The binder covers a largely helical patch on its target, a hydrolase, where methionine, valine, leucine and phenylalanine side chains lie among polar and positively charged ones.

Target sequence: MLKPNNTAFVLVDVQGRLATLMHDKQSLFSNLQKLIKSLQILGVPIIWLEQMPQAIGTTSMVLASLLPKQQPIVKSSFSAWANNEFVDAVKASGAKSILVAGIEAHVCVYQTATDLFDNGFDVEVIADAVSSRSSANKHIALTKMQQYGLKLSSTEMALFELMGNAESKAFKQIIKIIK

Starting minibinder, 76 residues: MPMTAKEALEFMPDLSAEDLIRLMRFFQKNSGNPEEQRELYDFLAEKIKKMGEDDRKLVRKVLAELKEARRRARRR

Backbone model:
């Protein structure tokens, strides 16, 4: 069961025109906003990634505006684990459980999540907060990661695990965000 | 290839008045392009027609503040 003090969230490369081409993009962006807003309330660290923003654009403003006190970690590798700043950020979080969301499910998400898993983290891919330009590539990626040993979760599953009960102040705030 | 504010908002229909205000302030602070700011303001004028009266008043107040700040920046 996820705990806020042992969990970090990795937001992968939701940038530029590519983000607007994602399968089910309205649901994708809705769930990403719910995750970022709710995880901030829960005090879960958010590790923010961008792939070569000079080439493909910066993070979509609807998400970037939720992270005003942070800067993205810029990478050129598909797996963020090949980037030392990302590795240091994950270790500094103290988390053993890592939630992964973003794009594309079959490229940067897949390679980053798999490397985190191979390096001893308990990785959960938030299946309704990842996407690819095609639904086929999204489903292949989710299936391959699950077969490899990674866990699949959803936006609500992750948030309800982290909240733990319906009596907290965080629950009252987060239920308004989810609905 | 920065996405315009209008393009970003067109596929996100569930934004609250608070979300819109956050985006307006973020965009003004991080965009130096008055044309893109104007596009955002025009889009928001249409979007707020469907909101409750308190939310419309709040968004309109923020829009007026941002327009005034833009006017002052152009004259300096």
């Amino acid at each position: 069961m996820l705990k806020p003090n042992n969990t970090a969230f990795v937001l992968v490369d939701v940038q530029g025109r590519l983000a607007t081409l994602m399968h089910d993009k309205q649901s994708l962006f809705s769930n990403l906003q719910k995750l970022i807003k709710s995880l901030q309330i829960l005090g879960v660290p958010i590790i923010w990634l961008e792939q070569m923003p000079q080439a493909i654009g910066t993070t979509s403003m609807v998400l970037a505006s939720l992270l005003p006190k942070q800067q993205p970690i810029v990478k050129s590798s598909f797996s963020a684990w090949a980037n030392n700043e990302f590795v240091d950020a994950v270790k500094a979080s103290g988390a053993k459980s890592i939630l992964v969301a973003g794009i594309e499910a079959h490229v940067c998400v897949y390679q980053t999540a798999t490397d985190l898993f191979d390096n001893g983290f308990d990785v959960e891919v938030i299946a309704d907060a990842v996407s690819s330009r095609s639904s086929a590539n999204k489903h292949i990626a989710l299936t391959k990661m699950q077969q490899y040993g990674l866990k699949l979760s959803s936006t609500e599953m992750a948030l309800f695990e982290l909240m733990g009960n319906a009596e907290s102040k965080a629950f009252k705030q987060i239920i308004k965000i989810i609905k | 290839m920065p996405m315009t504010a209008k393009e970003a908002l067109e596929f996100m229909p569930d934004l609250s008045a608070e979300d819109l205000i956050r985006l307006m302030r973020f965009f003004q602070k991080n965009s130096g392009n008055p044309e893109e700011q104007r596009e955002l303001y025009d889009f928001l004028a249409e979007k707020i027609k469907k909101m409750g009266e308190d939310d419309r008043k709040l968004v309109r107040k923020v829009l007026a503040e941002l327009k005034e700040a833009r006017r002052r920046a152009r004259r300096r």

Every structure and outcome below is computed, not measured. Each design makes replacements in the baseline, the best binder so far, and these carry forward only if the design becomes the new baseline.

## Design 1

If M12R+R22T+F26M+F27H is introduced, predicted binding weakens sharply. In the baseline, binder Met12 lies against target Phe29 and Val62, binder Arg22 hydrogen-bonds to target Ser65, and both replaced phenylalanines touch target Met61. The variant cannot be placed reliably, and no single replacement can be blamed.

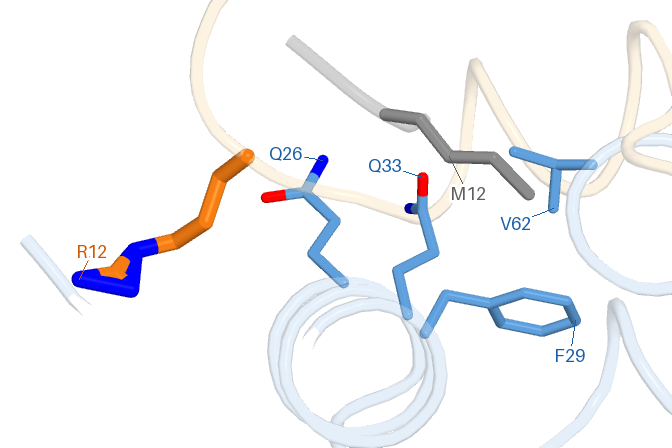
M12R overlaid on the earlier pose, with the old side chain gray, the new one orange, and target Gln26, Phe29, Gln33 and Val62 blue. Here and below, any dashes link polar atoms that lie close in one sampled model; the text follows the consensus of the predictions, so the two can differ.

## Design 2

M1Q+F11H+D19Y+F27M strongly disfavors predicted binding, leaving no dependable pose. Possible causes include removing binder Asp19's salt bridge to target Lys37 and disturbing binder Phe11's packing against target Thr20, Lys25 and Phe29.

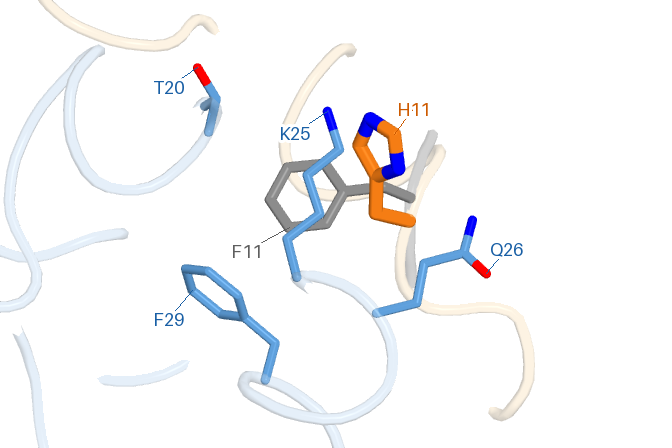
F11H overlaid on the earlier pose, beside target Thr20, Lys25, Gln26 and Phe29.

## Design 3

The A5I+L23W variant's predicted engagement fades markedly. Binder Ala5 and Leu23 both rest on target Met61 in the baseline, the leucine also reaching target Val62. Larger side chains may crowd this spot, although no trustworthy pose is available to confirm it.

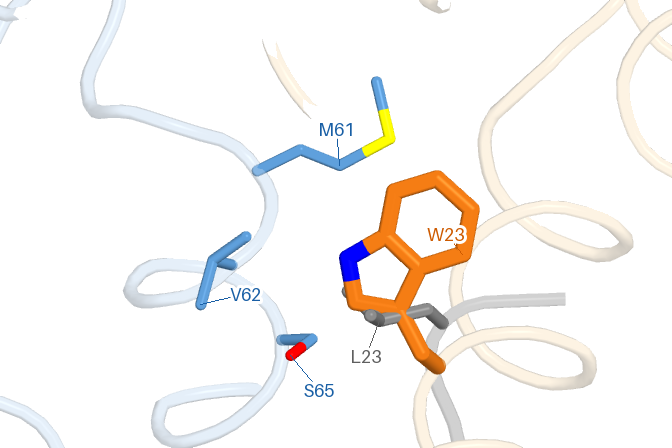
L23W with target Met61, Val62 and Ser65.

## Design 4

The F11V variant is expected to bind about as well as the baseline, which stays. Valine keeps target Lys25 and Phe29 but loses Thr20. New contacts from binder Met12 and Arg22 to target Gln33 may compensate.

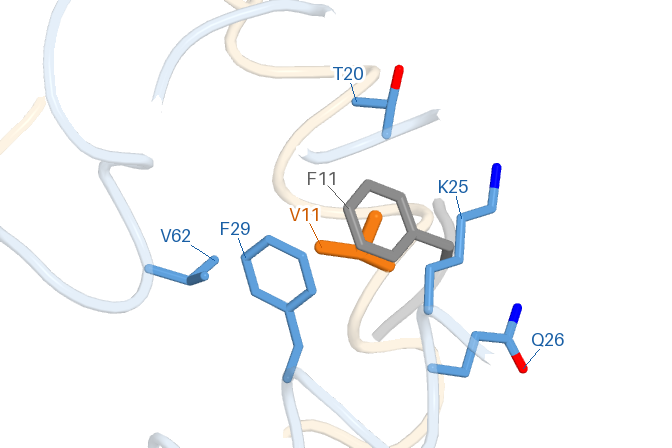
F11V with target Thr20, Lys25, Gln26, Phe29 and Val62.

## Design 5

For D19E, computed binding is far weaker than the baseline's. Glutamate retains the charge that pairs binder Asp19 with target Lys37, yet no reliable pose emerges. Side-chain length apparently matters here, since charge alone does not suffice.

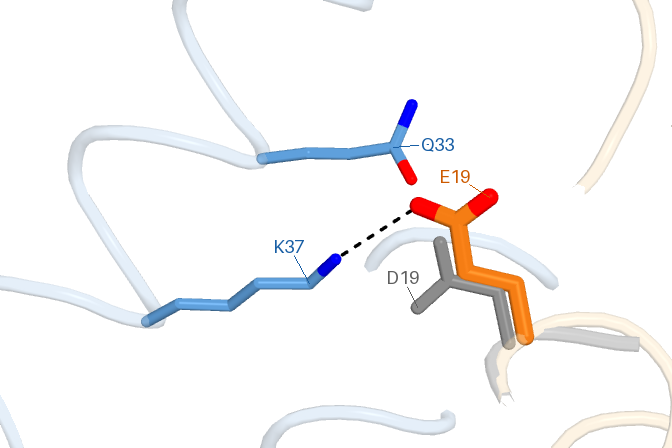
D19E with target Gln33 and Lys37.

## Design 6

With A8Q, the modelled interaction gains greatly in strength, making this the new baseline. Binder Ala8, in the first helix, only grazes target Met61. Glutamine packs against that residue and hydrogen-bonds to its backbone, so its reach and amide group probably both contribute.

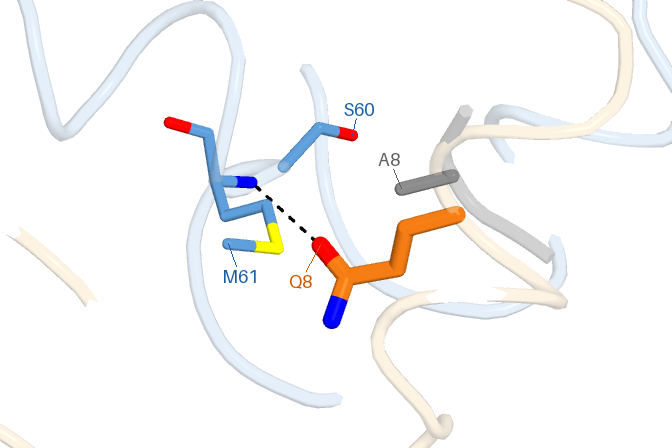
A8Q with target Ser60 and Met61.

## Design 7

If M12F is introduced, predicted binding weakens. Like methionine, the ring meets target Phe29 and Val62, but binder Leu9 loses target Met61 and binder Pro13 loses target Gln26. The rigid bulk may displace the loop, outweighing a new backbone hydrogen bond from binder Met1 to target Arg17.

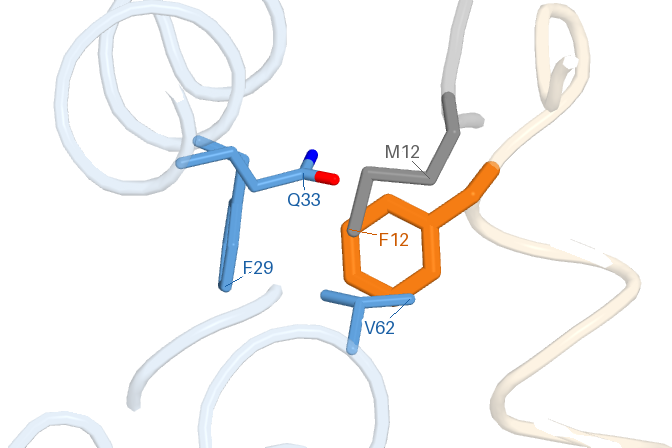
M12F with target Phe29, Gln33 and Val62.

## Design 8

P2E+F26L heavily disfavors computed binding. Binder Glu2 gains hydrogen bonds to target Thr58, but binder Leu26 lacks the former ring's contact with target Ala64, and binder Leu9 leaves target Met61. The lost packing may cost more than the new bonds repay.

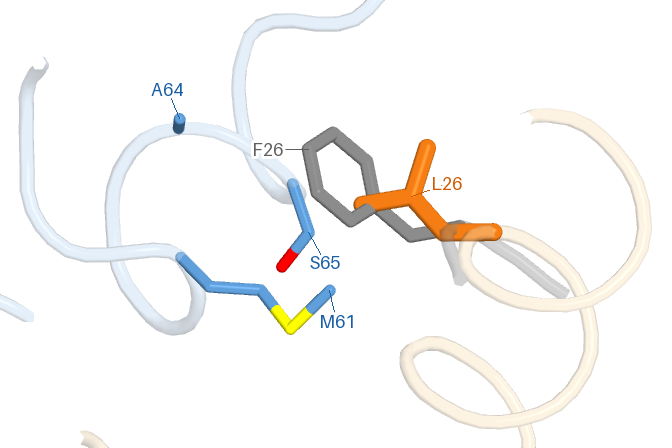
F26L with target Met61, Ala64 and Ser65.

## Design 9

The P2E+E7D+Q8N+L15Y variant's predicted engagement falls steeply. Binder Asn8 preserves the hydrogen bond to target Met61, but shortening binder Glu7 removes a salt bridge to target Arg17, and binder Met12 loses target Val62. Either loss could matter, while binder Glu2 and Tyr15 offer almost no contact.

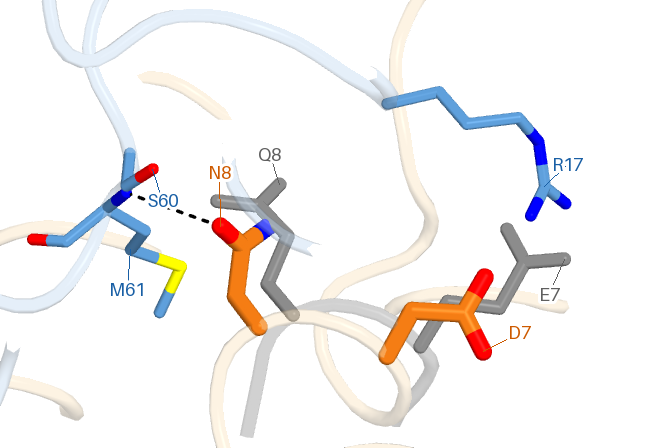
Q8N and E7D with target Arg17, Ser60 and Met61.

## Design 10

The E7A+Q8M+F11W+F27L variant is expected to bind less avidly than the baseline. Binder Trp11 and Leu27 keep their predecessors' contacts, so polar losses are likelier causes. Binder Ala7 cannot pair with target Arg17, and binder Met8 trades packing and hydrogen bonding at target Met61 for contact with neighboring Ser60.

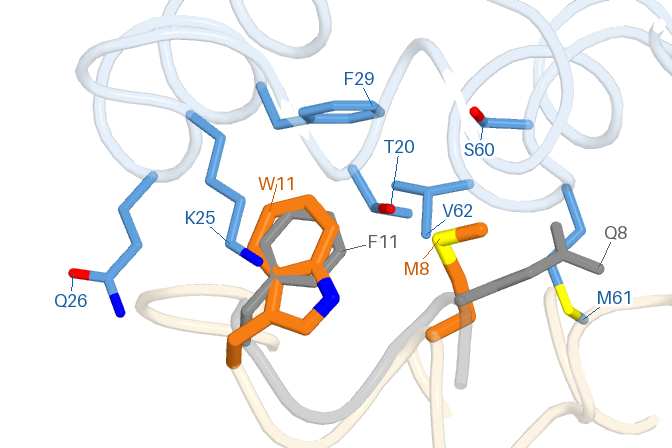
F11W and Q8M with target Thr20, Lys25, Gln26, Phe29, Ser60, Met61 and Val62.

## Design 11

For R22Y, modelled binding is much weaker than the baseline's. Tyrosine removes a positive charge near target Lys37 and still lies against target Ser65 and Leu66. However, arginine's hydrogen bonds to target Ser65 and the Val62 backbone disappear, suggesting that they outweigh any repulsion.

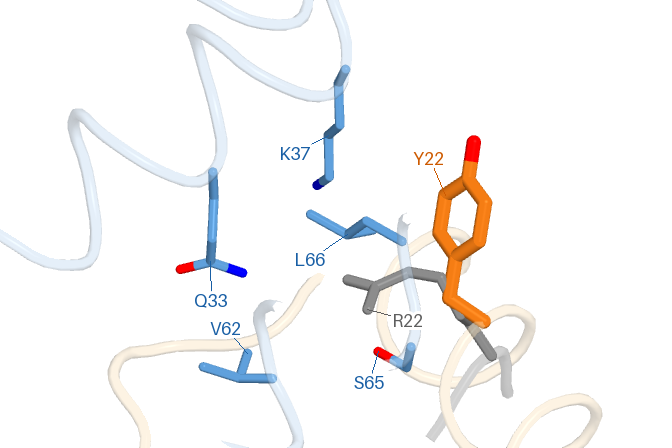
R22Y with target Gln33, Lys37, Val62, Ser65 and Leu66.

## Design 12

With M3S, the predicted interaction keeps roughly its strength, and the baseline stands. Serine gives up target Thr20, still touches target Gly16 and Arg17, and hydrogen-bonds to that glycine's backbone. Together with new backbone hydrogen bonds from binder Met1, this may offset the lost packing.

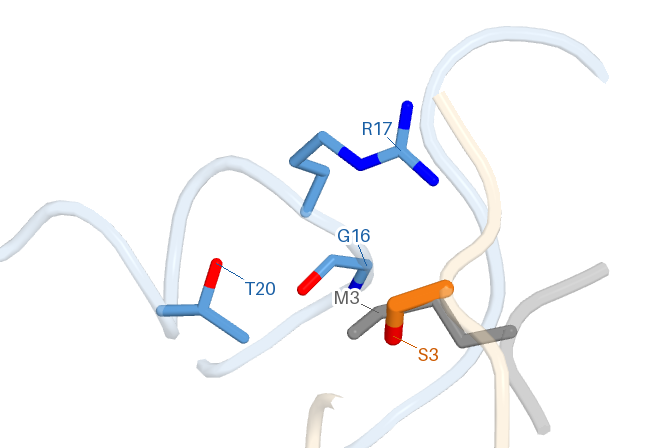
M3S with target Gly16, Arg17 and Thr20.

## Design 13

If M12V+L58K is introduced, predicted binding improves, and both replacements enter the baseline. Binder Val12 keeps target Val62 but loses Phe29, while binder position 58 makes no lasting contact before or after. A compact residue may suit the loop, but the contacts do not explain the gain, and neither replacement is tested alone.

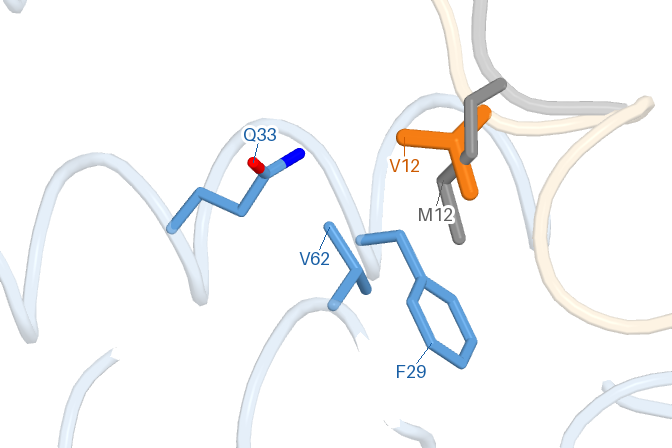
M12V with target Phe29, Gln33 and Val62.

## Design 14

E18Q+F26W has an essentially neutral influence on computed binding and is not retained. Tryptophan covers target Met61, Ala64 and Ser65 as phenylalanine does, so the larger ring seems tolerated. Binder position 18 has no stable target partner in either form.

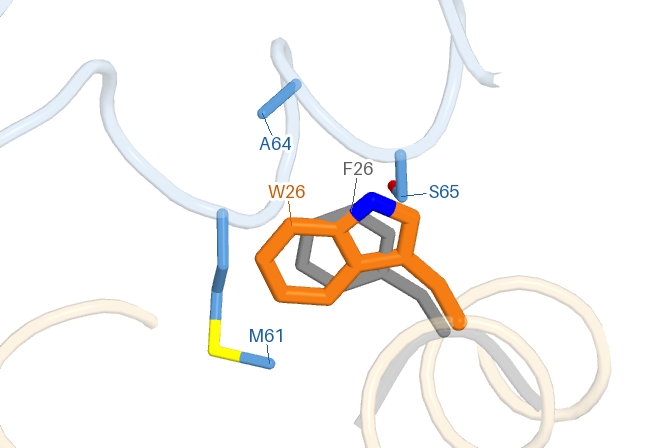
F26W with target Met61, Ala64 and Ser65.

## Design 15

The M3L+L15E variant's predicted engagement fades severely. Binder Leu3 keeps methionine's partners, whereas binder Glu15 loses leucine's faint contact with target Gln33 and Val62. The interface appears to shift: polar contacts form with target Lys25, Gln26 and Gln33, but binder Gln8 loses its hydrogen bond, and packing on target Thr20 and Val62 diminishes.

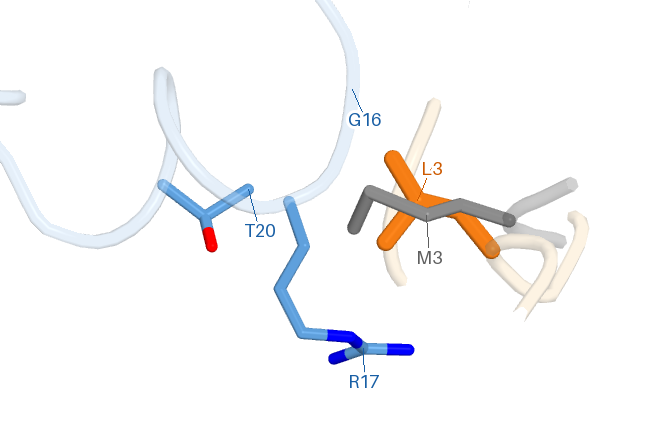
M3L with target Gly16, Arg17 and Thr20.

## Design 16

The M3Y+F11Y+F26M+F27W variant is expected to bind far less avidly than the baseline. Binder Met3 and Phe11 ordinarily share target Thr20, and binder Phe26 and Phe27 share target Met61. Reshaping both clusters may spoil the fit, but without a credible pose the cause remains open.

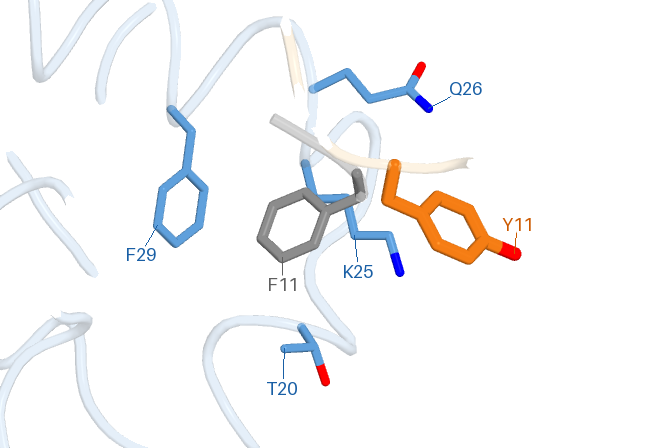
F11Y overlaid on the earlier pose, beside target Thr20, Lys25, Gln26 and Phe29.

## Design 17

For L23I+F26W+A45T+R71E, computed binding is stronger than the baseline's, and all four replacements are kept. Binder position 23 switches from target Met61 to Val62, binder Trp26 preserves the ring's contacts, and binder Val12 now reaches target Phe29. Binder positions 45 and 71 still lack steady contacts. Improved packing is plausible, though no replacement can claim the gain alone.

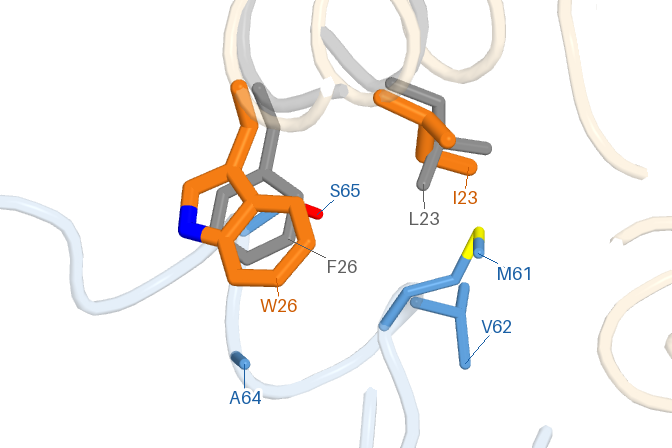
F26W and L23I with target Met61, Val62, Ala64 and Ser65.

## Design 18

With E68A, the modelled interaction keeps about the same strength, leaving the baseline unchanged. Neither side chain at this site in the binder's fourth helix consistently touches the target, which probably explains the indifference.

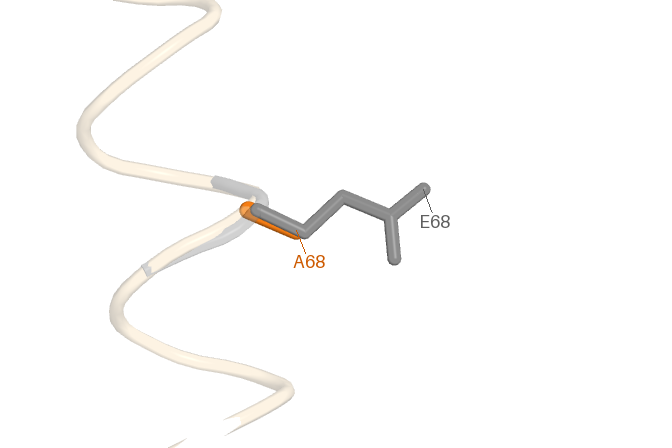
E68A, with no target residue near enough to draw.

## What the target asks of a binder

Design 17 is the best overall, carrying A8Q+M12V+L23I+F26W+A45T+L58K+R71E. Its interface is confidently modelled, and its predicted binding is far better than the starting binder's.

Final sequence: MPMTAKEQLEFVPDLSAEDLIRIMRWFQKNSGNPEEQRELYDFLTEKIKKMGEDDRKKVRKVLAELKEARERARRR

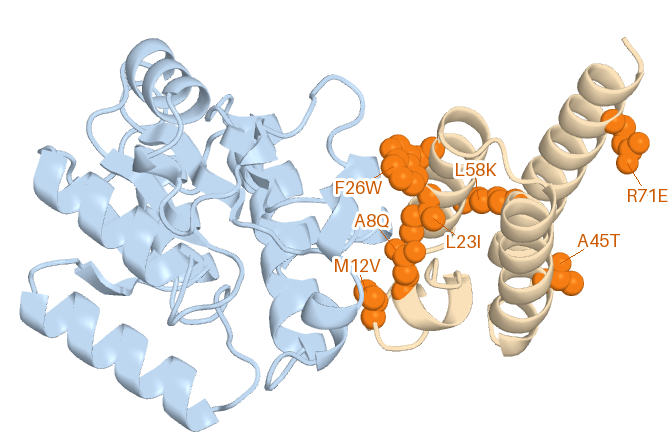
The final complex, with the target pale blue, the binder pale orange, and side chains differing from the start as orange spheres.

The predictions favor hydrophobic cover around target Met61 and Val62, supplied by binder Leu9, Val12, Ile23 and Phe27, with an aromatic ring at binder position 26 extending to target Ala64 and Ser65. Binder Phe11 covers target Thr20, Lys25 and Phe29, although valine serves about equally well, as does serine in place of binder Met3.

Around this packing, they favor polar side chains of particular reach: binder Gln8 for the target's Met61 backbone, binder Arg22 for target Ser65 and the Val62 backbone, and binder Asp19 for target Lys37. Pairing binder Glu7 with target Arg17 also looks useful, though that evidence comes only from combined replacements.

The predictions argue against glutamate at binder position 19, tyrosine at 22 and phenylalanine at 12. Less certainly, they discourage enlarging positions 5 and 23 together or placing a negative charge at 15.